Researcher: The target is an NmrA-like family protein from Streptosporangiales, possibly a single domain of it. The site spans an N-terminal strand and neighbouring helices, and the binder is a 66-residue minibinder.

Target: MEWTHVRPGEFALNKLWLWGPSIRRRRTVRDPLPEEAWYPVHERDIADVAVAALTGEGHTGRAYTLNGPDLVSRREQVAAIAEAIGEPVRFEVVDAHTARKDYLAQGGFAAENADFLLGFEDYSGGESGPGDLEVLQPEAVPTSMDALGRPARTFRQWARDHAADFR

Starting binder: MKKLLRFLGGQSAKRMMVLIKLILEEIPDEKLSPEEKKEIKKQFLEYFKKAAKKGGFVSMEIVVSN

This is the structural model for those sequences.
């Protein structure tokens, strides 16, 4: 029995659930890590690869690790959301304890993930080895391009697709 | 032949429910009828409720007959 394996990276949706309430209410993000950057993946790209694997040919025995196409800092993510909604959104840099308090008060996804996202938990989960970092690097991780024959959706496109969710 | 898909790396039930919804919306109705899609979604919801009670990672396998 041969499987198609899919390993999603960081969902762009994490930022809707983390920042949505603050942007809707105050057009502001309060966060301690403006320059933390990763490759946010559009949930539709993950779904598209899964559908291709389930309905198409050539995917049996393949493994796809899916990230977005660009390294995008938190500051750049907020800028893309602001562009998508057509209104400025302020990035207010606060210390990690202040952000933790805000996210815990927000509840839901933010409260459930605050300690992980802010580095209070598992940020010291042992010394990172070169292999761990290399697993997360883009040249070691195929994009949706291998599975779909097209570029992965950008975070800017994700923000446009979700603009109404931030209003 | 059955098509077999497995999600790796463990994901929260919230993320997996989003993916399942999108996947079922995109699979053609001639491959899975609307009634079959509704039943699959119900089964995944029950699976995620059980997995959430146990804690830990949620991993999911999808099997589709062609």
């Amino acid at each position: 029995m041969e499987w198609t394996h899919v390993r999603p990276g960081e969902f762009a949706l994490n930022k809707l659930w983390l920042w949505g309430p603050s942007i809707r209410r105050r057009r502001t993000v309060r966060d301690p890590l403006p320059e933390e950057a990763w490759y946010p993946v559009h949930e539709r790209d993950i779904a598209d690869v899964a559908v291709a694997a389930l309905t198409g040919e050539g995917h049996t025995g393949r493994a796809y690790t899916l990230n977005g196409p660009d390294l995008v800092s938190r500051r750049e993510q907020v800028a893309a959301i602001a562009e998508a909604i057509g209104e400025p959104v302020r990035f207010e840099v606060v210390d990690a304890h202040t952000a933790r308090k805000d996210y815990l008060a927000q509840g839901g996804f933010a409260a459930e993930n605050a300690d992980f996202l802010l580095g209070f938990e598992d940020y010291s989960g042992g010394e990172s080895g070169p292999g761990d970092l290399e697993v997360l690097q883009p040249e070691a991780v195929p994009t949706s391009m291998d599975a779909l024959g097209r570029p992965a959706r950008t975070f800017r496109q994700w923000a446009r697709d979700h603009a109404a969710d931030f209003r | 032949m059955k098509k077999l898909l497995r999600f790796l790396g463990g994901q929260s039930a919230k993320r997996m429910m989003v993916l399942i919804k999108l996947i079922l919306e995109e699979i053609p109705d001639e491959k899975l009828s609307p009634e079959e899609k509704k039943e699959i979604k119900k089964q995944f919801l029950e699976y995620f409720k059980k997995a959430a009670k146990k804690g830990g990672f949620v991993s999911m396998e999808i099997v589709v007959s062609n």

How do they meet?

Modeller: All structures and binding effects here are predictions from modelled interfaces, not measurements. The binder's first strand pairs with the target's strand at Thr4 and Val6. Its first helix lies across target Phe11, Trp17 and the helix running from Glu43 to Thr55. The best design so far is the parent of each candidate.

Researcher: The first candidate combines Lys3→Val, Leu4→Ile and Leu5→Phe. Binder Lys3 pairs with target Glu57, Leu4 bonds to Thr4's backbone, and Leu5 packs against Ala50 and Leu54. Do these substitutions reduce the hold?

Modeller: Yes, the predicted hold is reduced. The pose shifts, Val3 lacks the salt bridge, and Ile4 and Phe5 make no steady contact. Disturbed strand pairing is a likely cause, though no single substitution can be blamed.

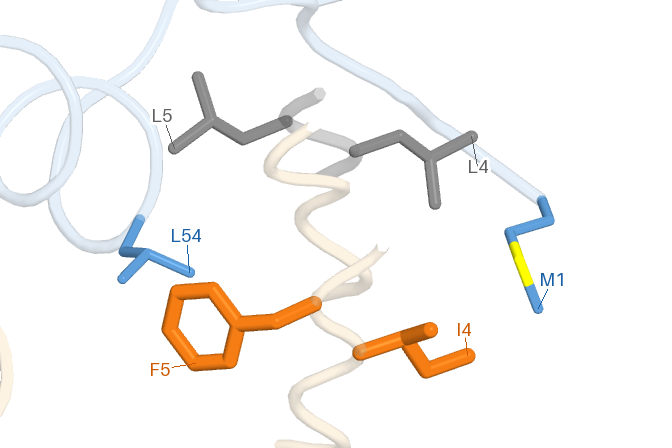
Leu5→Phe and Leu4→Ile near target Met1 and Leu54, the old binder laid onto the new pose, with old side chains gray, new ones orange and target residues blue. Throughout, dashed lines are the polar contacts of just the one model drawn; the text counts only contacts that most of the models share.

Researcher: What happens with Glu39→Lys, Phe57→Leu and Val64→Ile? Only Val64 touches the target, at Leu54.

Modeller: Predicted binding improves, and this becomes the parent. Ile64 still meets Leu54, while the other two make no steady contact. A larger branched side chain may fit there more snugly, but its effect isn't isolated.

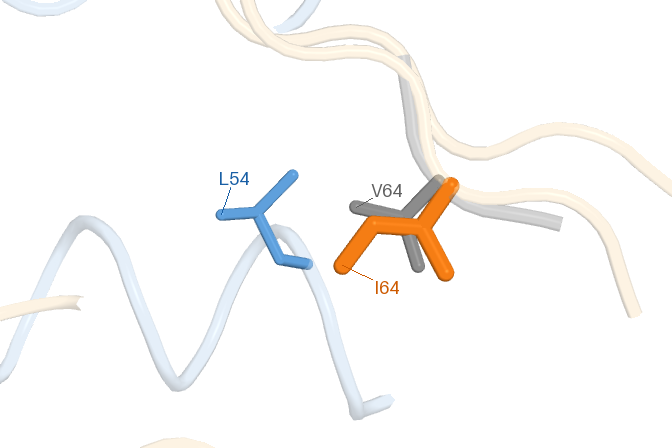
Val64→Ile beside target Leu54.

Researcher: Binder Val58 sits in a loop without steady target contact. Does Val58→Gly favour binding or disfavour it?

Modeller: It disfavours predicted binding. Gly58 makes no contact either, and the first strand actually gains some, so contacts don't explain it. Glycine may loosen the loop.

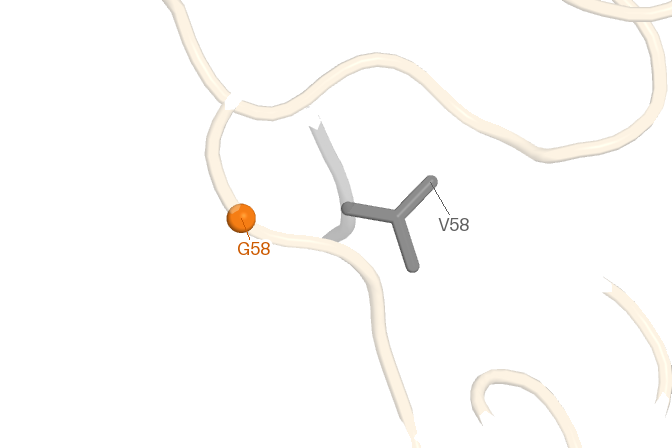
Val58→Gly, with the old binder laid onto the new pose.

Researcher: The parent's Leu5 rests against target Thr4, Ala50 and Leu54. Does Leu5→Met weaken the hold?

Modeller: Yes, in the prediction. Met5 keeps Ala50 and Leu54, loses Thr4, and reaches Val6 and Ala53. Leucine's compact branching may suit this hydrophobic patch better than a longer, flexible chain.

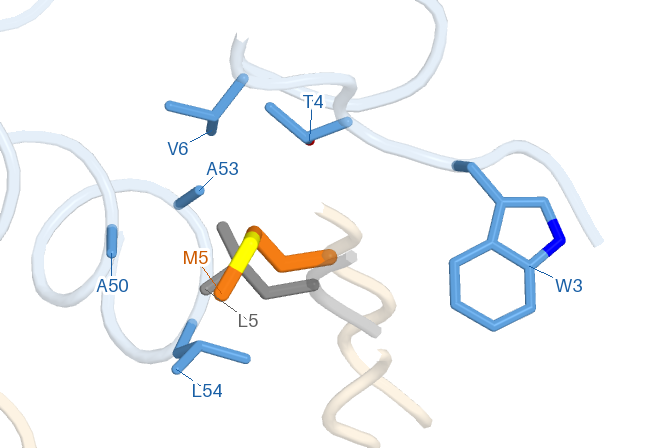
Leu5→Met among target Trp3, Thr4, Val6, Ala50, Ala53 and Leu54.

Researcher: What about Leu5→Gln, Arg6→Ile and Arg15→Trp? Besides Leu5's packing, binder Arg6 bonds to the target strand's backbone, and Arg15 meets Phe11, Asn14 and Trp17.

Modeller: Predicted binding is roughly unchanged, so the parent stays. The strand appears to slip by one residue: Gln5 takes over Arg6's backbone bonds, and Lys2 assumes Lys3's role. Trp15 additionally reaches target Leu13 and Phe109. Gains and losses may cancel.

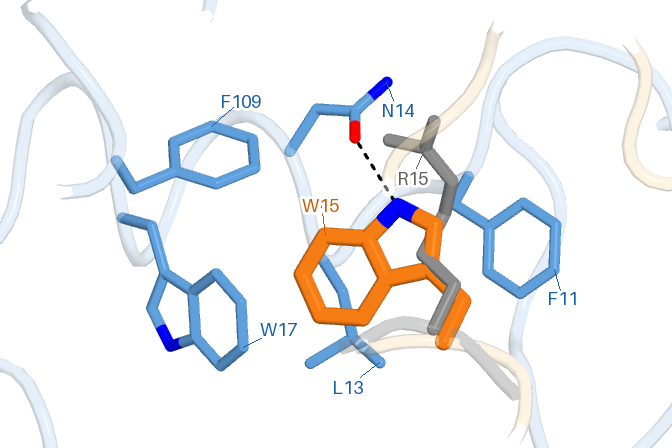
Arg15→Trp among target Phe11, Leu13, Asn14, Trp17 and Phe109.

Researcher: Binder Gln11 touches target Phe11, Leu19 touches Phe11 and Ile46, and Ile64 touches Leu54. Do Gln11→Phe, Leu19→Trp and Ile64→Trp favour binding?

Modeller: They strongly disfavour it in the model, which finds no reliable pose. The aromatic rings may overcrowd the interface, but their effects can't be separated.

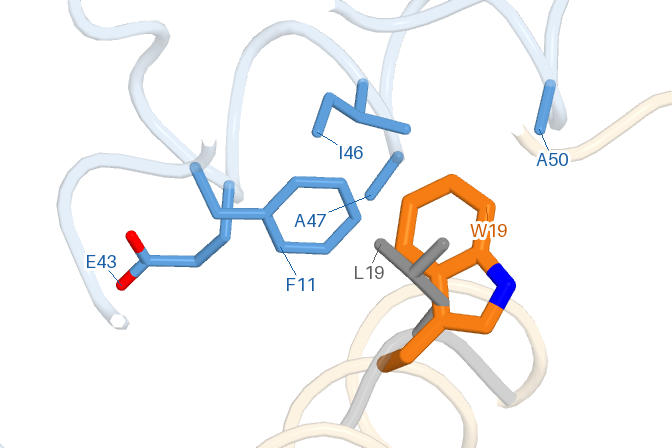
Leu19→Trp with target Phe11, Glu43, Ile46, Ala47 and Ala50.

Researcher: Ile27, in the loop after the binder's first helix, lies against target Val51 and Thr55. Does Ile27→Arg reduce the hold?

Modeller: No, the predicted hold becomes firmer, and this is the new parent. Arg27 keeps Val51 and forms a salt bridge with target Asp48, although binder Glu26 loses its bridge to Arg44. Arginine probably suits this boundary because its hydrocarbon stem can pack while its charged tip reaches the acid.

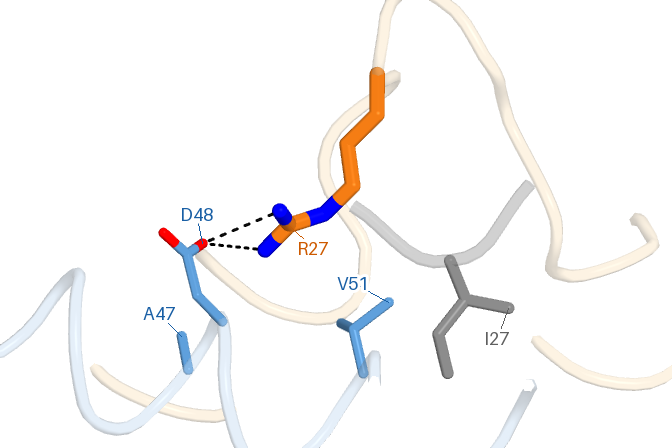
Ile27→Arg near target Ala47, Asp48 and Val51, with the old binder laid onto the new pose.

Researcher: What happens with Gly56→Lys, at a binder loop position with no steady target contact?

Modeller: Predicted binding gets much weaker. The binder adopts a different pose, with Lys56 bridging to target Glu121, outside the site. The loop may need glycine's backbone freedom.

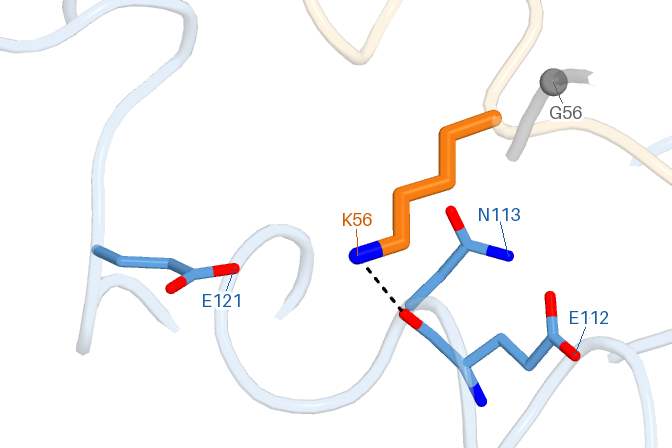
Gly56→Lys near target Glu112, Asn113 and Glu121, with the old binder laid onto the new pose.

Researcher: Leu22, on the binder's first helix, packs against target Glu43, Arg44 and Ala47. Does Leu22→Glu help or hinder?

Modeller: It greatly hinders predicted binding, and no credible pose emerges. Despite the nearby Arg44, glutamate probably sacrifices hydrophobic packing and brings a like charge close to Glu43.

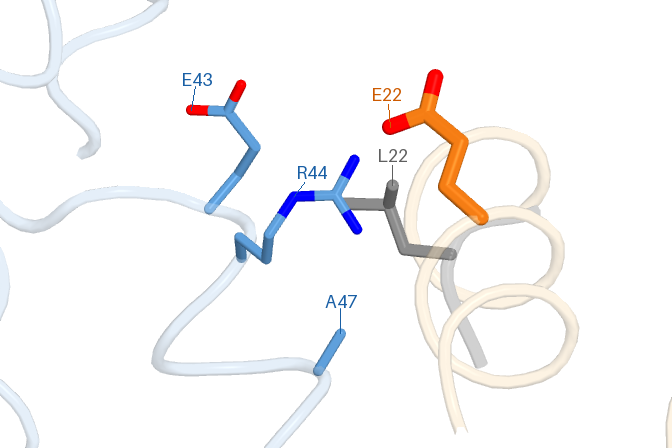
Leu22→Glu near target Glu43, Arg44 and Ala47, with the variant laid onto the parent's pose.

Researcher: Do Glu26→Lys, Phe48→Leu and Val58→Gly loosen the hold? None of these binder residues steadily touches the target in this parent.

Modeller: Yes, the predicted hold is greatly reduced, with no dependable pose. Direct contacts don't explain it; altered charge or internal packing might.

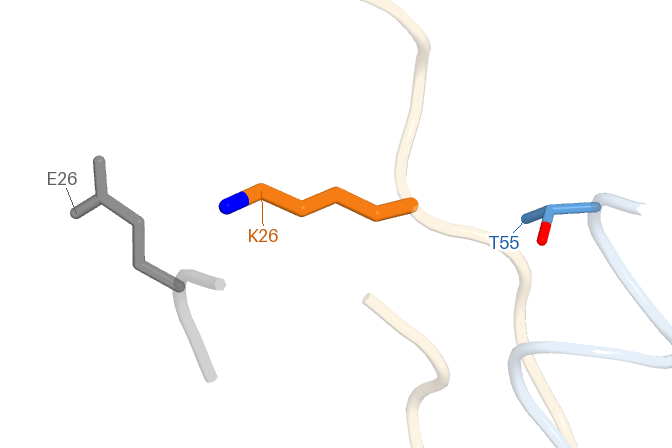
Glu26→Lys near target Thr55, with the variant laid onto the parent's pose.

Researcher: What happens with Lys2→Arg, Lys3→Arg and Arg6→Lys? Binder Lys2 touches target Met1, Lys3 meets Leu54 and Gly56, and Arg6 pairs with the strand while hydrogen bonding to His5.

Modeller: Modelled binding gets far weaker. The pose changes, and none of the new residues keeps a steady contact. Every charge is preserved, so side-chain shape and hydrogen bonding seem to matter somewhere in this group.

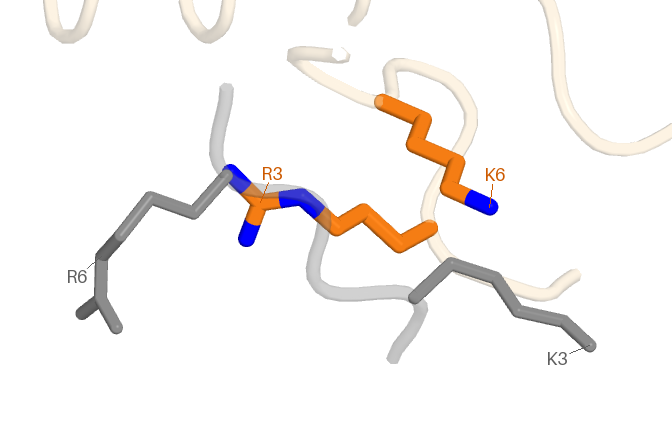
Lys3→Arg and Arg6→Lys, with the old binder laid onto the new pose.

Researcher: Binder Val18 sits against target Leu13 and Glu43. Does Val18→Thr favour binding or disfavour it?

Modeller: Neither, the prediction suggests, so the parent stays. Thr18 keeps both contacts. It has nearly valine's shape, and this partly polar spot seems to tolerate a hydroxyl.

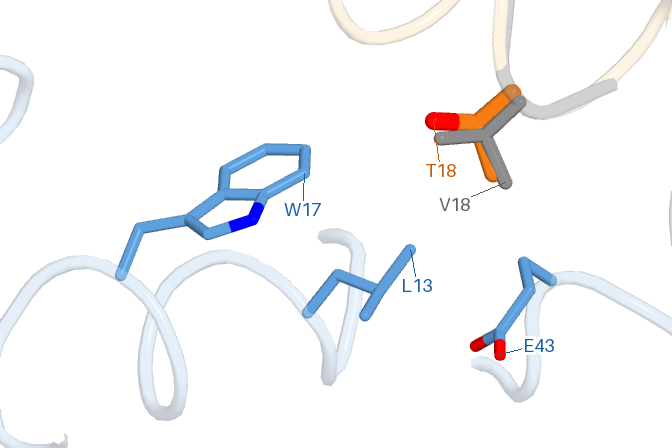
Val18→Thr with target Leu13, Trp17 and Glu43.

Researcher: Does Val58→Gly alone reduce the hold of the Arg27 parent? Val58 still has no steady target contact.

Modeller: Yes, the predicted hold is reduced here too. The pose shifts, Gly58 only grazes target Phe116 and Tyr123, and binder Leu4 loses its backbone bond to Thr4. Valine may support the binder's shape.

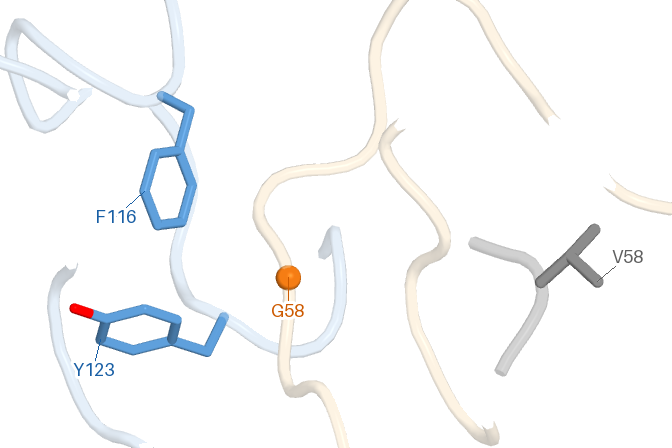
Val58→Gly near target Phe116 and Tyr123, with the old binder laid onto the new pose.

Researcher: What about Lys14→Glu, Arg27→Ile and Ile40→Leu? Binder Lys14 lies on target Trp17, Arg27 bridges to Asp48, and Ile40 just brushes Leu54.

Modeller: Predicted binding gets much weaker. Ile27 regains Thr55 but gives up the Asp48 bridge, Leu40 has no steady contact, and Glu14 stays on Trp17 but approaches target Glu112. The lost bridge and charge repulsion could both contribute.

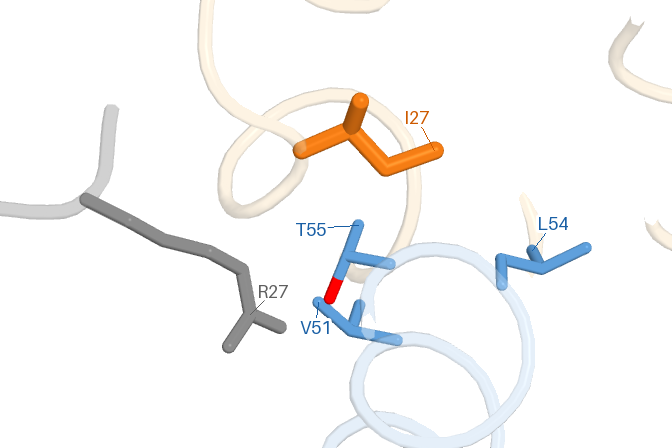
Arg27→Ile near target Val51, Leu54 and Thr55, with the old binder laid onto the new pose.

Researcher: Does Glu26→Lys by itself favour binding? The parent's Glu26 has no steady target partner.

Modeller: It strongly disfavours predicted binding, leaving no reliable pose, so it could account for the earlier combined loss. The parent's contacts don't explain why. Lysine might add unwelcome positive charge near binder Arg27 and target Arg44.

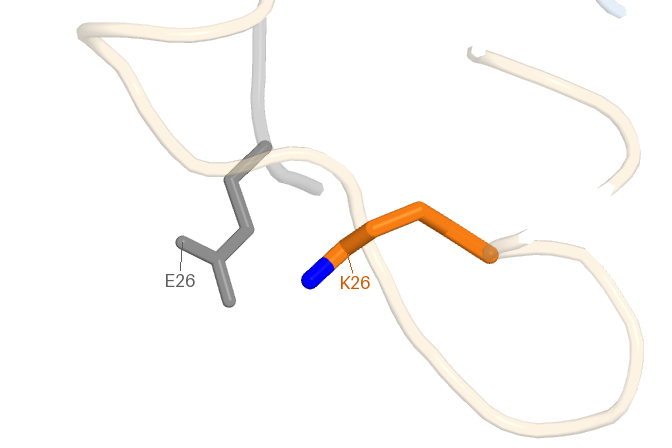
Glu26→Lys, with the variant laid onto the parent's pose.

Researcher: The binder's Met1 also lacks steady target contact. Does Met1→Leu weaken the hold?

Modeller: Yes, the computed hold drops sharply and the pose is different. Leu1 has no steady contact either, so the cause is unclear.

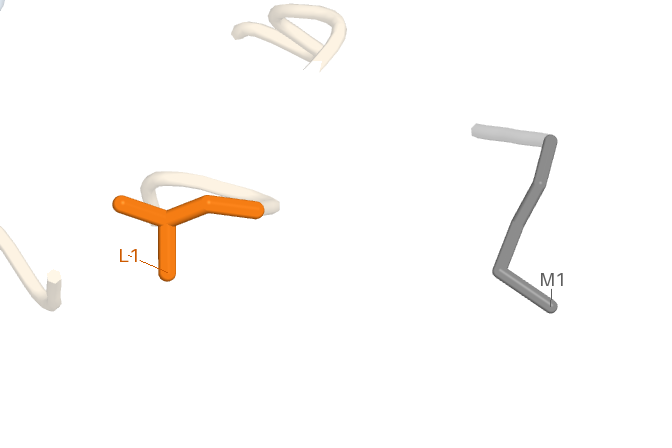
Met1→Leu, with the old binder laid onto the new pose.

Researcher: What happens with Lys14→Arg, where the binder's lysine rests on target Trp17?

Modeller: Predicted binding gets far weaker. The binder sits differently, with Arg14 against target Ser124. Positive charge alone seems insufficient; lysine's slimmer chain may fit better beside Trp17.

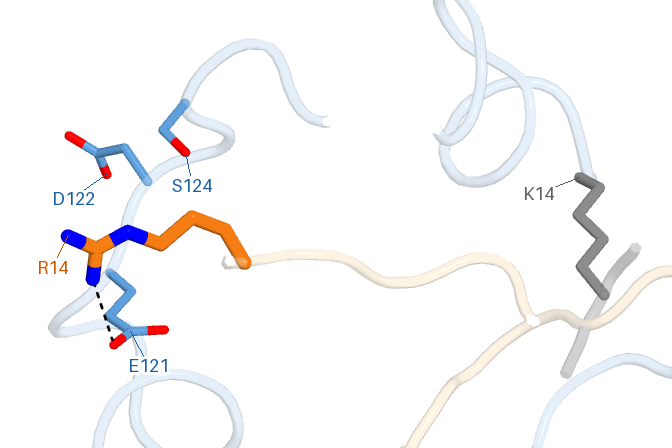
Lys14→Arg near target Glu121, Asp122 and Ser124, with the old binder laid onto the new pose.

Researcher: Binder Ile23 packs against target Ala47, Ala50 and Val51. Does Ile23→Phe favour binding or disfavour it?

Modeller: It heavily disfavours predicted binding, with no convincing pose. These small target side chains probably allow a close approach between helices that a rigid ring would obstruct.

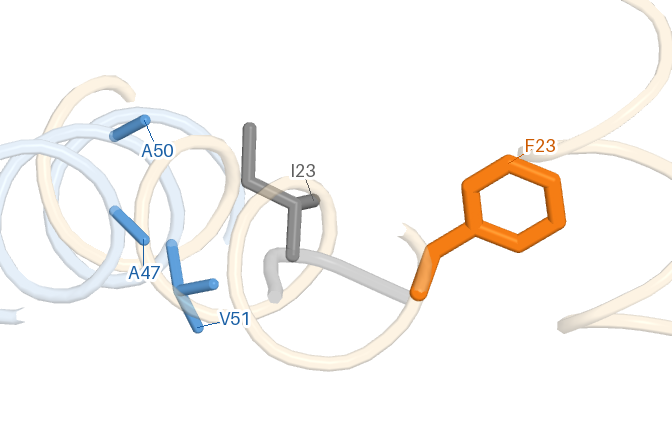
Ile23→Phe near target Ala47, Ala50 and Val51, with the variant laid onto the parent's pose.

Researcher: Which design is best overall?

Modeller: The one carrying Ile27→Arg, Glu39→Lys, Phe57→Leu and Val64→Ile. It is predicted to bind far better than the start, with a confidently modelled interface.

Final binder: MKKLLRFLGGQSAKRMMVLIKLILEERPDEKLSPEEKKKIKKQFLEYFKKAAKKGGLVSMEIVISN

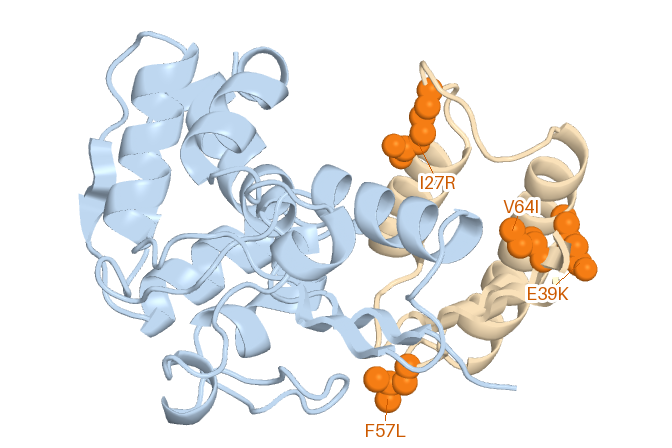
The whole final complex, with the target pale blue, the binder pale orange and side chains that differ from the start as orange spheres.

Researcher: What does this target want from a binder?

Modeller: The predictions favour a strand whose Leu4, Arg6 and Leu8 pair with the backbone of target Thr4 and Val6, with Leu5 covering Ala50 and Leu54. Along the binder's helix, they favour medium-sized aliphatic side chains at 19, 22 and 23, lysine at 14 against target Trp17, and valine or threonine at 18. Arg27 suits the boundary between target Val51 and Asp48, while Ile62 and Ile64 pack against Leu54.

They disfavour an acid at binder position 22, an aromatic ring at 23, and several bulky additions at once. They also warn against lysine at 26 or 56, glycine at 58 and leucine at 1, even though the residues being replaced make no steady contact with the target.